# Shaping an antibody Fv against azurin

The starting design is an antibody Fv, made of a heavy chain (HC) and a light chain (LC), set against azurin, a bacterial copper protein. Every structure and outcome here comes from computation, and none from measurement.

Target sequence: MNIIILFLSAFLSFSTATNPGTNVATEITVEANDRMQFDTKEISVKAGEKITLTLKHVGKLPKQAMGHNWVLLKEGVVVKDFAMEAMKAKDNDYLPKDSKDVIVATELLGGGETDTITFEAPAKGTYTFICTFPGHYGIMQGTFVVS

Starting design: VH: QVQLVQSGAEVKKPGASVKVSCKASGYYFNAYRISWVRQAPGQGLEWMGVIRFPGDTEYAQKLQGRVTMTTDTSTSTAYMELRSLRSDDTAVYYCARTSNKTATVWGQGTTVTVSS VL: DIQMTQSPSSLSASVGDRVTITCRASEDIEDKLSWYQQKPGKAPKLLIYAASKLATGVPSRFSGSGSGTDFTLTISSLQPEDFATYYCQQNKRGYTFGQGTKLEIK

The predicted pose of the binder on its target:
Amino acid sequence: MNIIILFLSAFLSFSTATNPGTNVATEITVEANDRMQFDTKEISVKAGEKITLTLKHVGKLPKQAMGHNWVLLKEGVVVKDFAMEAMKAKDNDYLPKDSKDVIVATELLGGGETDTITFEAPAKGTYTFICTFPGHYGIMQGTFVVS
Amino acid sequence: QVQLVQSGAEVKKPGASVKVSCKASGYYFNAYRISWVRQAPGQGLEWMGVIRFPGDTEYAQKLQGRVTMTTDTSTSTAYMELRSLRSDDTAVYYCARTSNKTATVWGQGTTVTVSS
Amino acid sequence: DIQMTQSPSSLSASVGDRVTITCRASEDIEDKLSWYQQKPGKAPKLLIYAASKLATGVPSRFSGSGSGTDFTLTISSLQPEDFATYYCQQNKRGYTFGQGTKLEIK
């Protein structure tokens, strides 16, 4: 009565689905629009995760009028002070050259554009992300929580 | 002002390796990718790969296994190393800053000659 | 890899001519296509991105069109400084160039 068991176990071992090159621990999509908004104000990840984050500019306005980036700041950065420096960096797409306050950033995007970044989650803590295009940071900011 | 300045010309024997540098200035280095493109004498442009920082790289399939692209953030410099050189690797090698997946600013080129 | 085929491989034209160069992708690349100009001994220069968008500082006589698999670069009235080699490049998957089109003065 046990003849079938050996036959079944030989074929069902495939799975698998596990491809080392396709295992990204966390994939996140953030949308930014022509109303100066990110679609989220909080992102939660685990320490040590590999993060793949895609920013999509879902608006129509050009980069020069309604540019958006996603910029993750180090813990403890005074957001207003950073944003004021960033707006002076027009020739660098509003990201200060040689800044020590940035963990990672996307490119500055215009409507219909996307950028994908891959990075390791920083140490446990609460971080701020913003858009640095002039005038955007007050509305376009949120928290990046690493637990 | 965005600038990319590449290392000087190289002459190599078959089987050796070459490492070309590309020093970037005028922008936040880690916010943009650097592409590497080569051009053999009298031939068209060939994309080799792209890098932003460690862990964010993509190579052309035909060069996979022979090419390594790296960066040094502290000096804002990208590097391209091509190993096991052959005579058909003789080319001008360009680095370019990539914005929205297009190469907007180019280095001056580095001539690499592979001859026995 | 996505393959890009340009046509013609070379052409001769006179100042003032309208010039059209085509590029065909081996599969649908949406609008993920750029055009570059290269003069002898110089690095390439971006002309068109996203199939039809003019790069900063590029004269309006350059235009791009197409989507999917078939794309066109047009120079509406050829100028002396336009004699160069032109390349298309896709950026949907990888970054493959076409083989180039050499534009010579007649």

Residues are numbered sequentially along each chain, not by an antibody scheme. Binder residues are marked HC, and target residues are marked as azurin's.

The modelled interface uses the HC loops, with no LC contact. In CDR-H1, HC Y28 rests on azurin L95 and V102, while HC Y32 hydrogen-bonds to azurin D93 and lies against E107. HC R33 and HC R52, the latter in CDR-H2, form salt bridges with azurin D115, and HC F53 leans on azurin T118. In CDR-H3, HC S99 and the backbone of HC N100 hydrogen-bond to azurin E107, and the HC N100 side chain meets azurin E113.

Each mutant is compared with the parent, meaning the best design so far.

## 1. What does HC S99D do?

This mutation is predicted to weaken binding. The parent's serine hydrogen-bonds to azurin E107, whereas the mutant has no reliable placement on the target. Aspartate would bring a negative charge next to that glutamate, so repulsion is a likely cause. Serine stays.

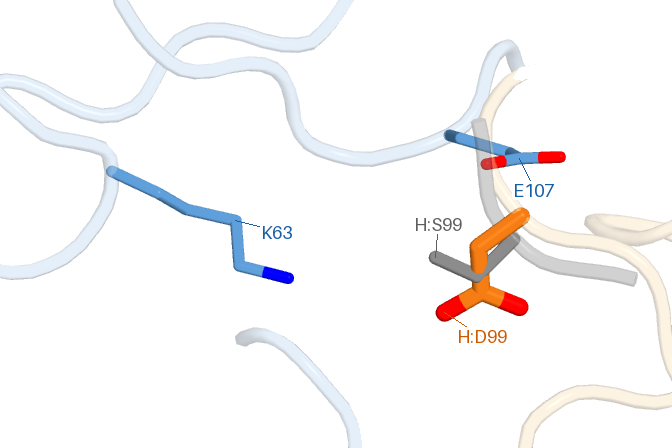
HC S99D, laid onto the parent's pose near azurin K63 and E107, with the old side chain gray, the new one orange and target residues blue. These views use one predicted model apiece and draw its polar contacts as dashes; the text goes by what most predictions agree on, which may be fewer bonds.

## 2. How does HC T57P fare?

Predicted binding is improved, and this mutant becomes the parent. Neither threonine nor proline at this CDR-H2 position keeps in steady touch with azurin, so contacts do not explain the gain. Proline restricts the backbone and may help hold the loop in a useful shape.

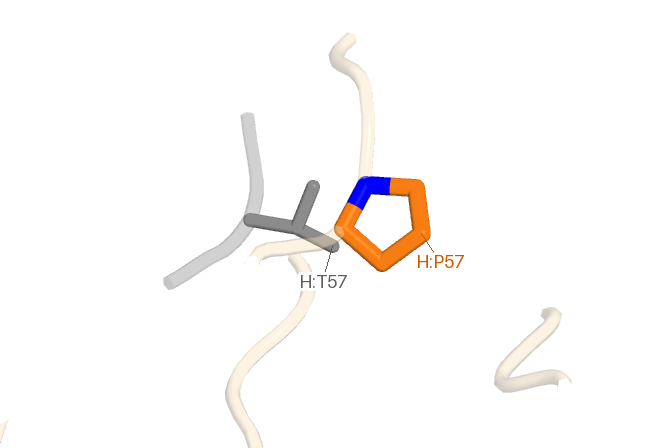
HC T57P, with no azurin residue close enough to be drawn.

## 3. What happens with HC N100Y?

The calculation strongly disfavors it. The parent's asparagine lies against azurin E113, and its backbone hydrogen-bonds to azurin E107. With tyrosine, the binder's position becomes uncertain. A large, rigid ring may be hard to fit here while keeping that backbone bond, and the mutation is dropped.

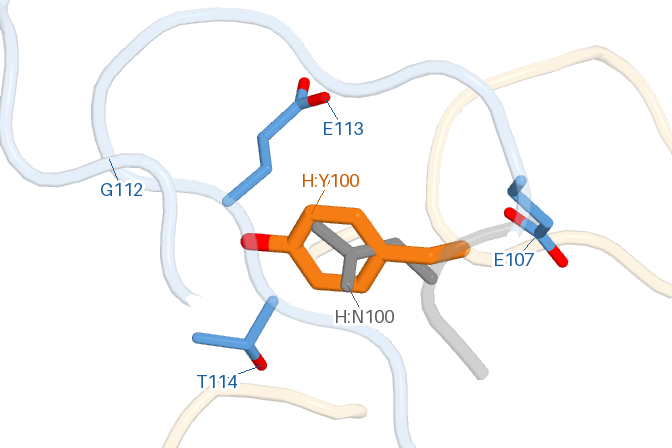
HC N100Y beside azurin E107, G112, E113 and T114.

## 4. What comes of HC Y27K/Y28H?

The pair is predicted to impair binding severely. In the parent, both tyrosines make backbone hydrogen bonds to azurin N92, and HC Y28 also covers azurin L95 and V102. No dependable complex emerges for the mutant. Histidine may be too polar for that hydrophobic patch, but the two mutations cannot be judged separately. Neither is kept.

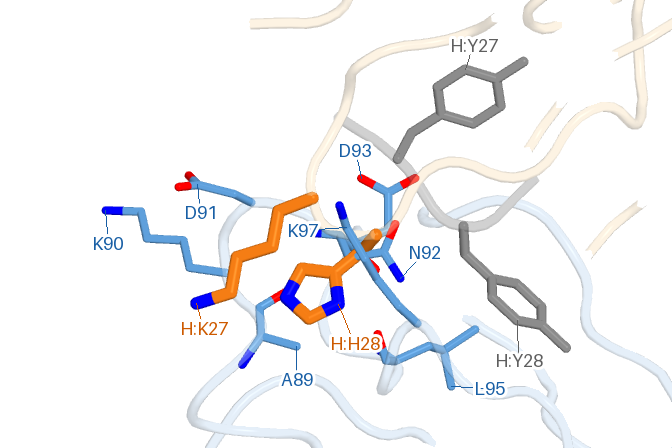
HC Y27K/Y28H, laid onto the parent's pose near azurin N92, D93, L95 and K97.

## 5. How does HC Y32F/S99L compare?

Predicted binding is greatly reduced. HC Y32 hydrogen-bonds to azurin D93 and rests against D93 and E107, while HC S99 only grazes azurin E107 in this parent. The mutant cannot be placed with confidence. Both mutations remove a hydroxyl beside an acidic residue, and leucine adds bulk, so either could be responsible. The parent stands.

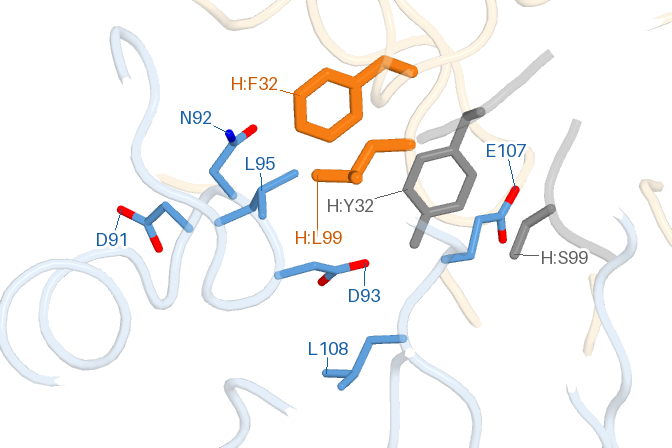
HC Y32F/S99L with azurin D93, L95, E107 and L108 nearby.

## 6. What is the effect of HC Y28Q?

Glutamine is predicted to diminish binding sharply. The tyrosine's contacts with azurin N92, L95 and V102 give way to an unresolved binding mode. A polar amide is probably a poor partner for the leucine and valine side chains, and the mutation is set aside.

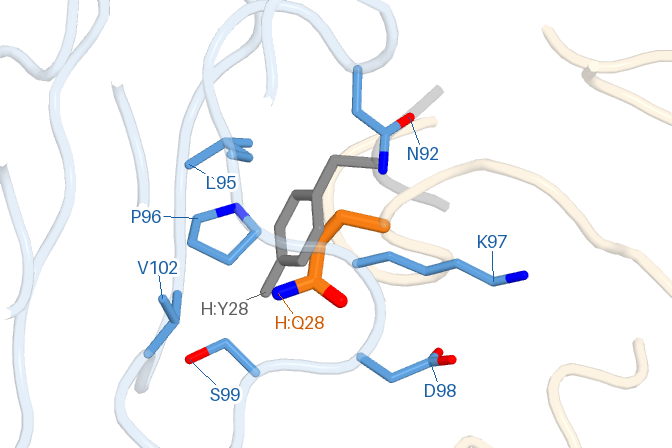
HC Y28Q facing azurin N92, L95, S99 and V102.

## 7. What does HC G26P do?

This mutation is heavily disfavored by the calculation. The CDR-H1 glycine merely brushes azurin D91 and N92, yet the proline mutant finds no convincing fit. Such light contacts hardly explain the loss. Glycine can adopt backbone angles that other residues resist, and the loop may need them. Glycine remains.

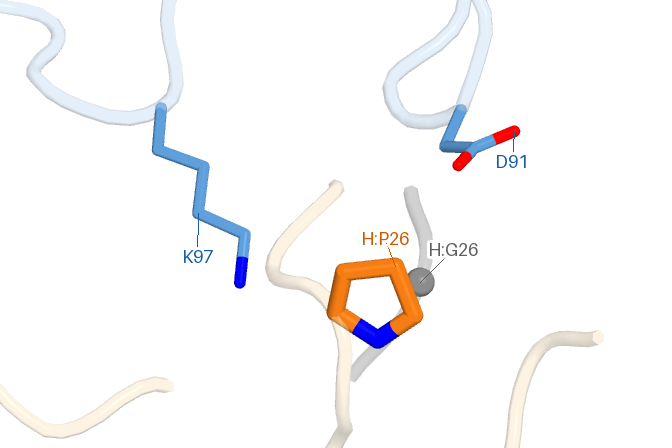
HC G26P, laid onto the parent's pose near azurin D91 and K97.

## 8. How does HC N30E fare?

Predicted binding drops steeply. The asparagine has no lasting contact with azurin, and the mutant's placement is unreliable, so the contacts offer no explanation. Extra negative charge may be unwelcome near this acidic surface, or asparagine may support the shape of CDR-H1. The parent is unchanged.

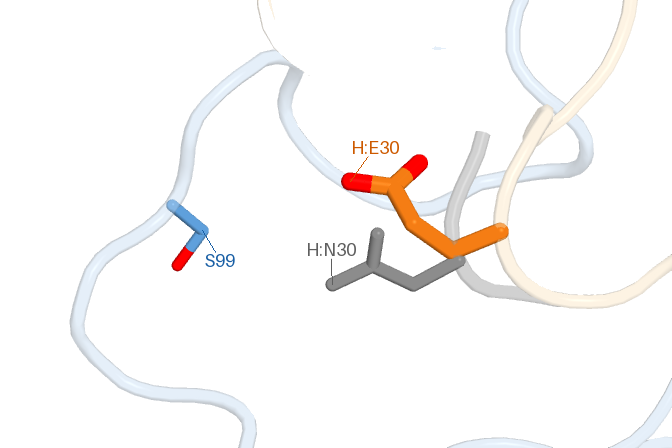
HC N30E near azurin S99.

## 9. What happens with HC Y28N/N100F?

Together these mutations are predicted to weaken binding greatly. The parent has HC Y28 on azurin L95 and V102 and HC N100 against azurin E113, but the mutant settles into no clear arrangement. A polar residue at HC 28 and a ring at HC 100 each echo an earlier loss, though this pair cannot apportion the blame. Both are discarded.

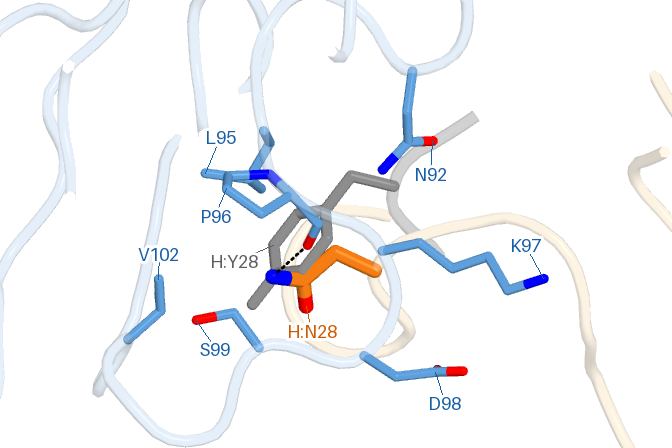
The HC Y28N mutation of the pair, near azurin N92, L95 and V102.

## 10. What does HC Y28N do alone?

It is predicted to impair binding badly. Again the tyrosine's hold on azurin L95 and V102 is replaced by an uncertain complex. As with glutamine, the amide seems ill suited to this patch. Since Y28N alone suffices for a large loss, the previous mutant says little about phenylalanine at HC 100. The parent stays.

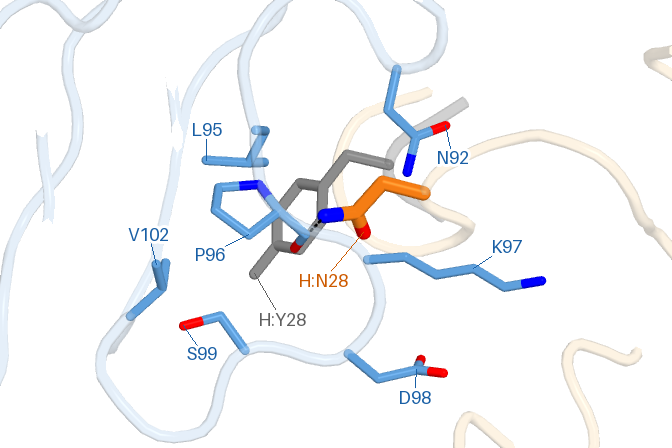
HC Y28N opposite azurin L95, S99 and V102.

## 11. What comes of HC Y28L/N100L?

The pair is predicted to boost binding greatly, and it is carried forward. HC L28 nestles against azurin L95, S99 and V102, though its backbone no longer bonds to N92. HC L100 retains the backbone hydrogen bond to azurin E107 and trades contact with E113 for packing against E107, L109 and D115. Meanwhile, HC Y32 stops packing against azurin D93.

Leucine plausibly preserves the hydrophobic cover at HC 28 that polar residues could not supply. At HC 100, it reaches azurin L109 with less bulk than a ring. Neither mutation is tested alone, so the credit belongs to the pair.

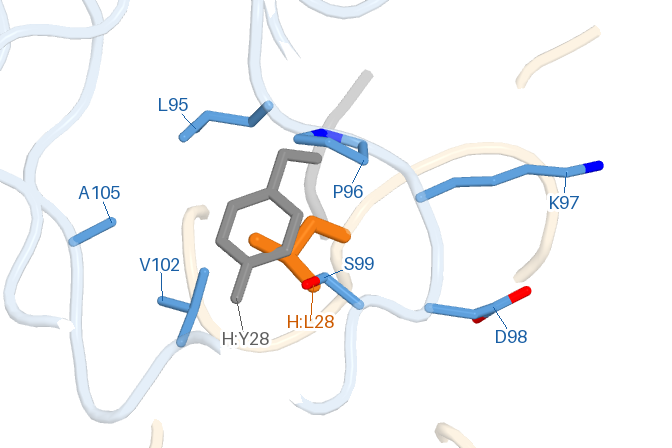
The HC Y28L mutation of the pair, near azurin L95, S99, V102 and A105.

## 12. What is the effect of HC A31V?

Predicted binding is much improved, making this mutant the new parent. Alanine only skims azurin L95, A105 and E107, whereas valine sits firmly against L95 and E107. Its extra methyl groups probably fill space that alanine leaves open. The gain comes even though HC L28 loses contact with azurin L95 and S99, and HC R52 with azurin I117.

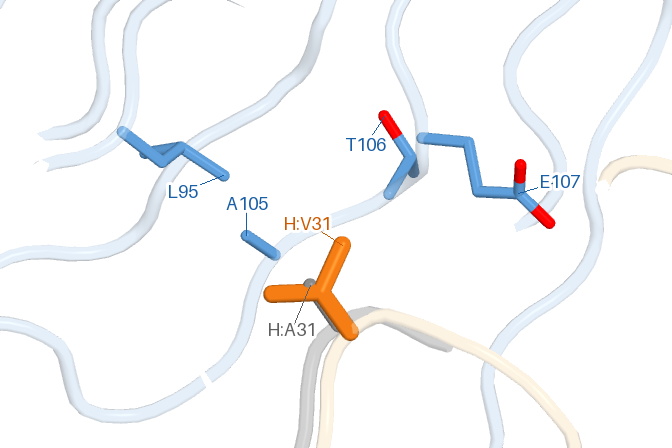
HC A31V among azurin L95, A105, T106 and E107.

## 13. How does HC R33G compare?

The calculation disfavors it by a wide margin. In the parent, the arginine forms salt bridges with azurin E107 and D115 and hydrogen-bonds to the backbone of T116. Glycine makes no steady contact, and the backbone bond from HC G26 to azurin N92 also disappears. The loss probably reflects how well a long, positive side chain serves these acids. Arginine is retained.

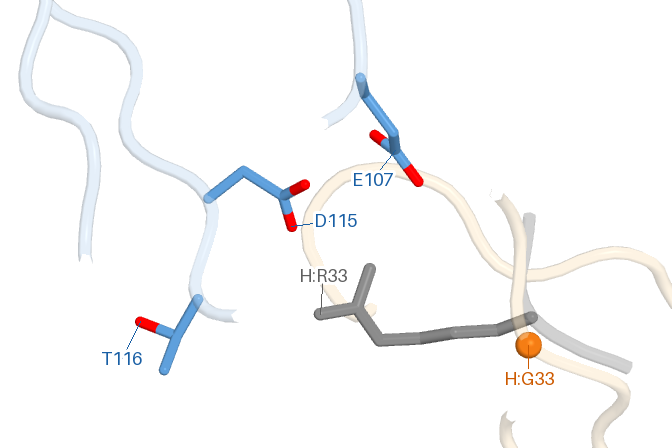
HC R33G opposite azurin E107, D115 and T116.

## 14. What does HC P54R do?

This mutation is predicted to diminish binding. The CDR-H2 proline rests on azurin F119, while arginine makes only glancing contact with azurin T118 and E120 and forms no salt bridge. HC L28 regains azurin L95, but that apparently cannot offset the loss of a compact, nonpolar contact. Proline stays.

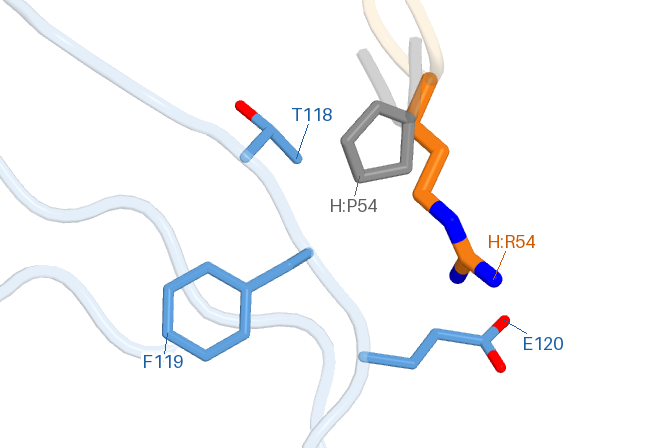
HC P54R beside azurin T118, F119 and E120.

## 15. What happens with HC G26L?

Predicted binding is sharply reduced. Glycine's backbone hydrogen bond to azurin N92 is lost. Leucine leans on azurin K97 instead, and HC P54 gains contact with azurin V104. Taken with the proline mutant, this suggests that the loop needs glycine's small size or backbone freedom more than added packing. The mutation is not kept.

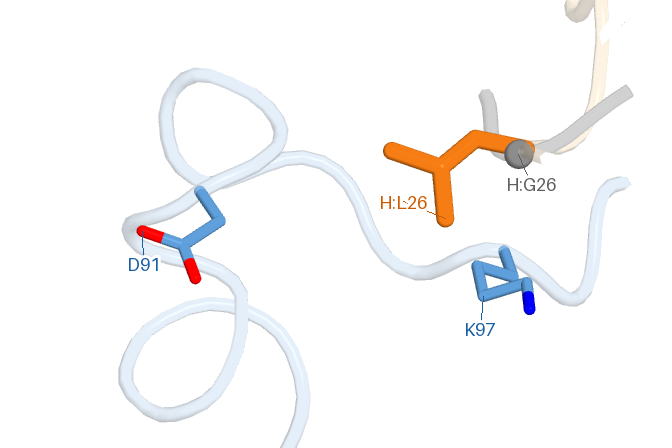
HC G26L near azurin D91 and K97.

## The best design and what azurin favors

The best design is the mutant from step 12, carrying HC Y28L/A31V/T57P/N100L. It is predicted to bind far more strongly than the starting design, with a confidently modelled interface.

Final design: VH: QVQLVQSGAEVKKPGASVKVSCKASGYLFNVYRISWVRQAPGQGLEWMGVIRFPGDPEYAQKLQGRVTMTTDTSTSTAYMELRSLRSDDTAVYYCARTSLKTATVWGQGTTVTVSS VL: DIQMTQSPSSLSASVGDRVTITCRASEDIEDKLSWYQQKPGKAPKLLIYAASKLATGVPSRFSGSGSGTDFTLTISSLQPEDFATYYCQQNKRGYTFGQGTKLEIK

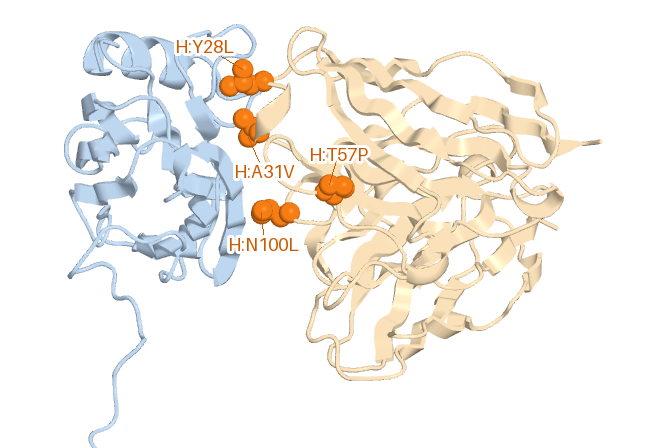
The whole final complex, with azurin pale blue, the binder pale orange and side chains that differ from the start as orange spheres.

The predictions favor medium-sized aliphatic side chains on azurin's hydrophobic spots: HC V31 on L95 and, as a pair, HC L28 on V102 and HC L100 on L109. They favor positive charge toward the acids, with HC R33 bridging azurin E107 and D115. HC R52 also pairs with azurin D115, and HC D56 with azurin K50, though neither is tested by mutation. The hydroxyls of HC Y32 and HC S99 bond to azurin D93 and E107, respectively.

Loop shape appears to matter too. The calculation prefers glycine at HC 26, proline at HC 54 against azurin F119, and proline at HC 57. It disfavors polar amides at HC 28, acids at HC 30 or HC 99, tyrosine at HC 100, and removal of the arginine at HC 33.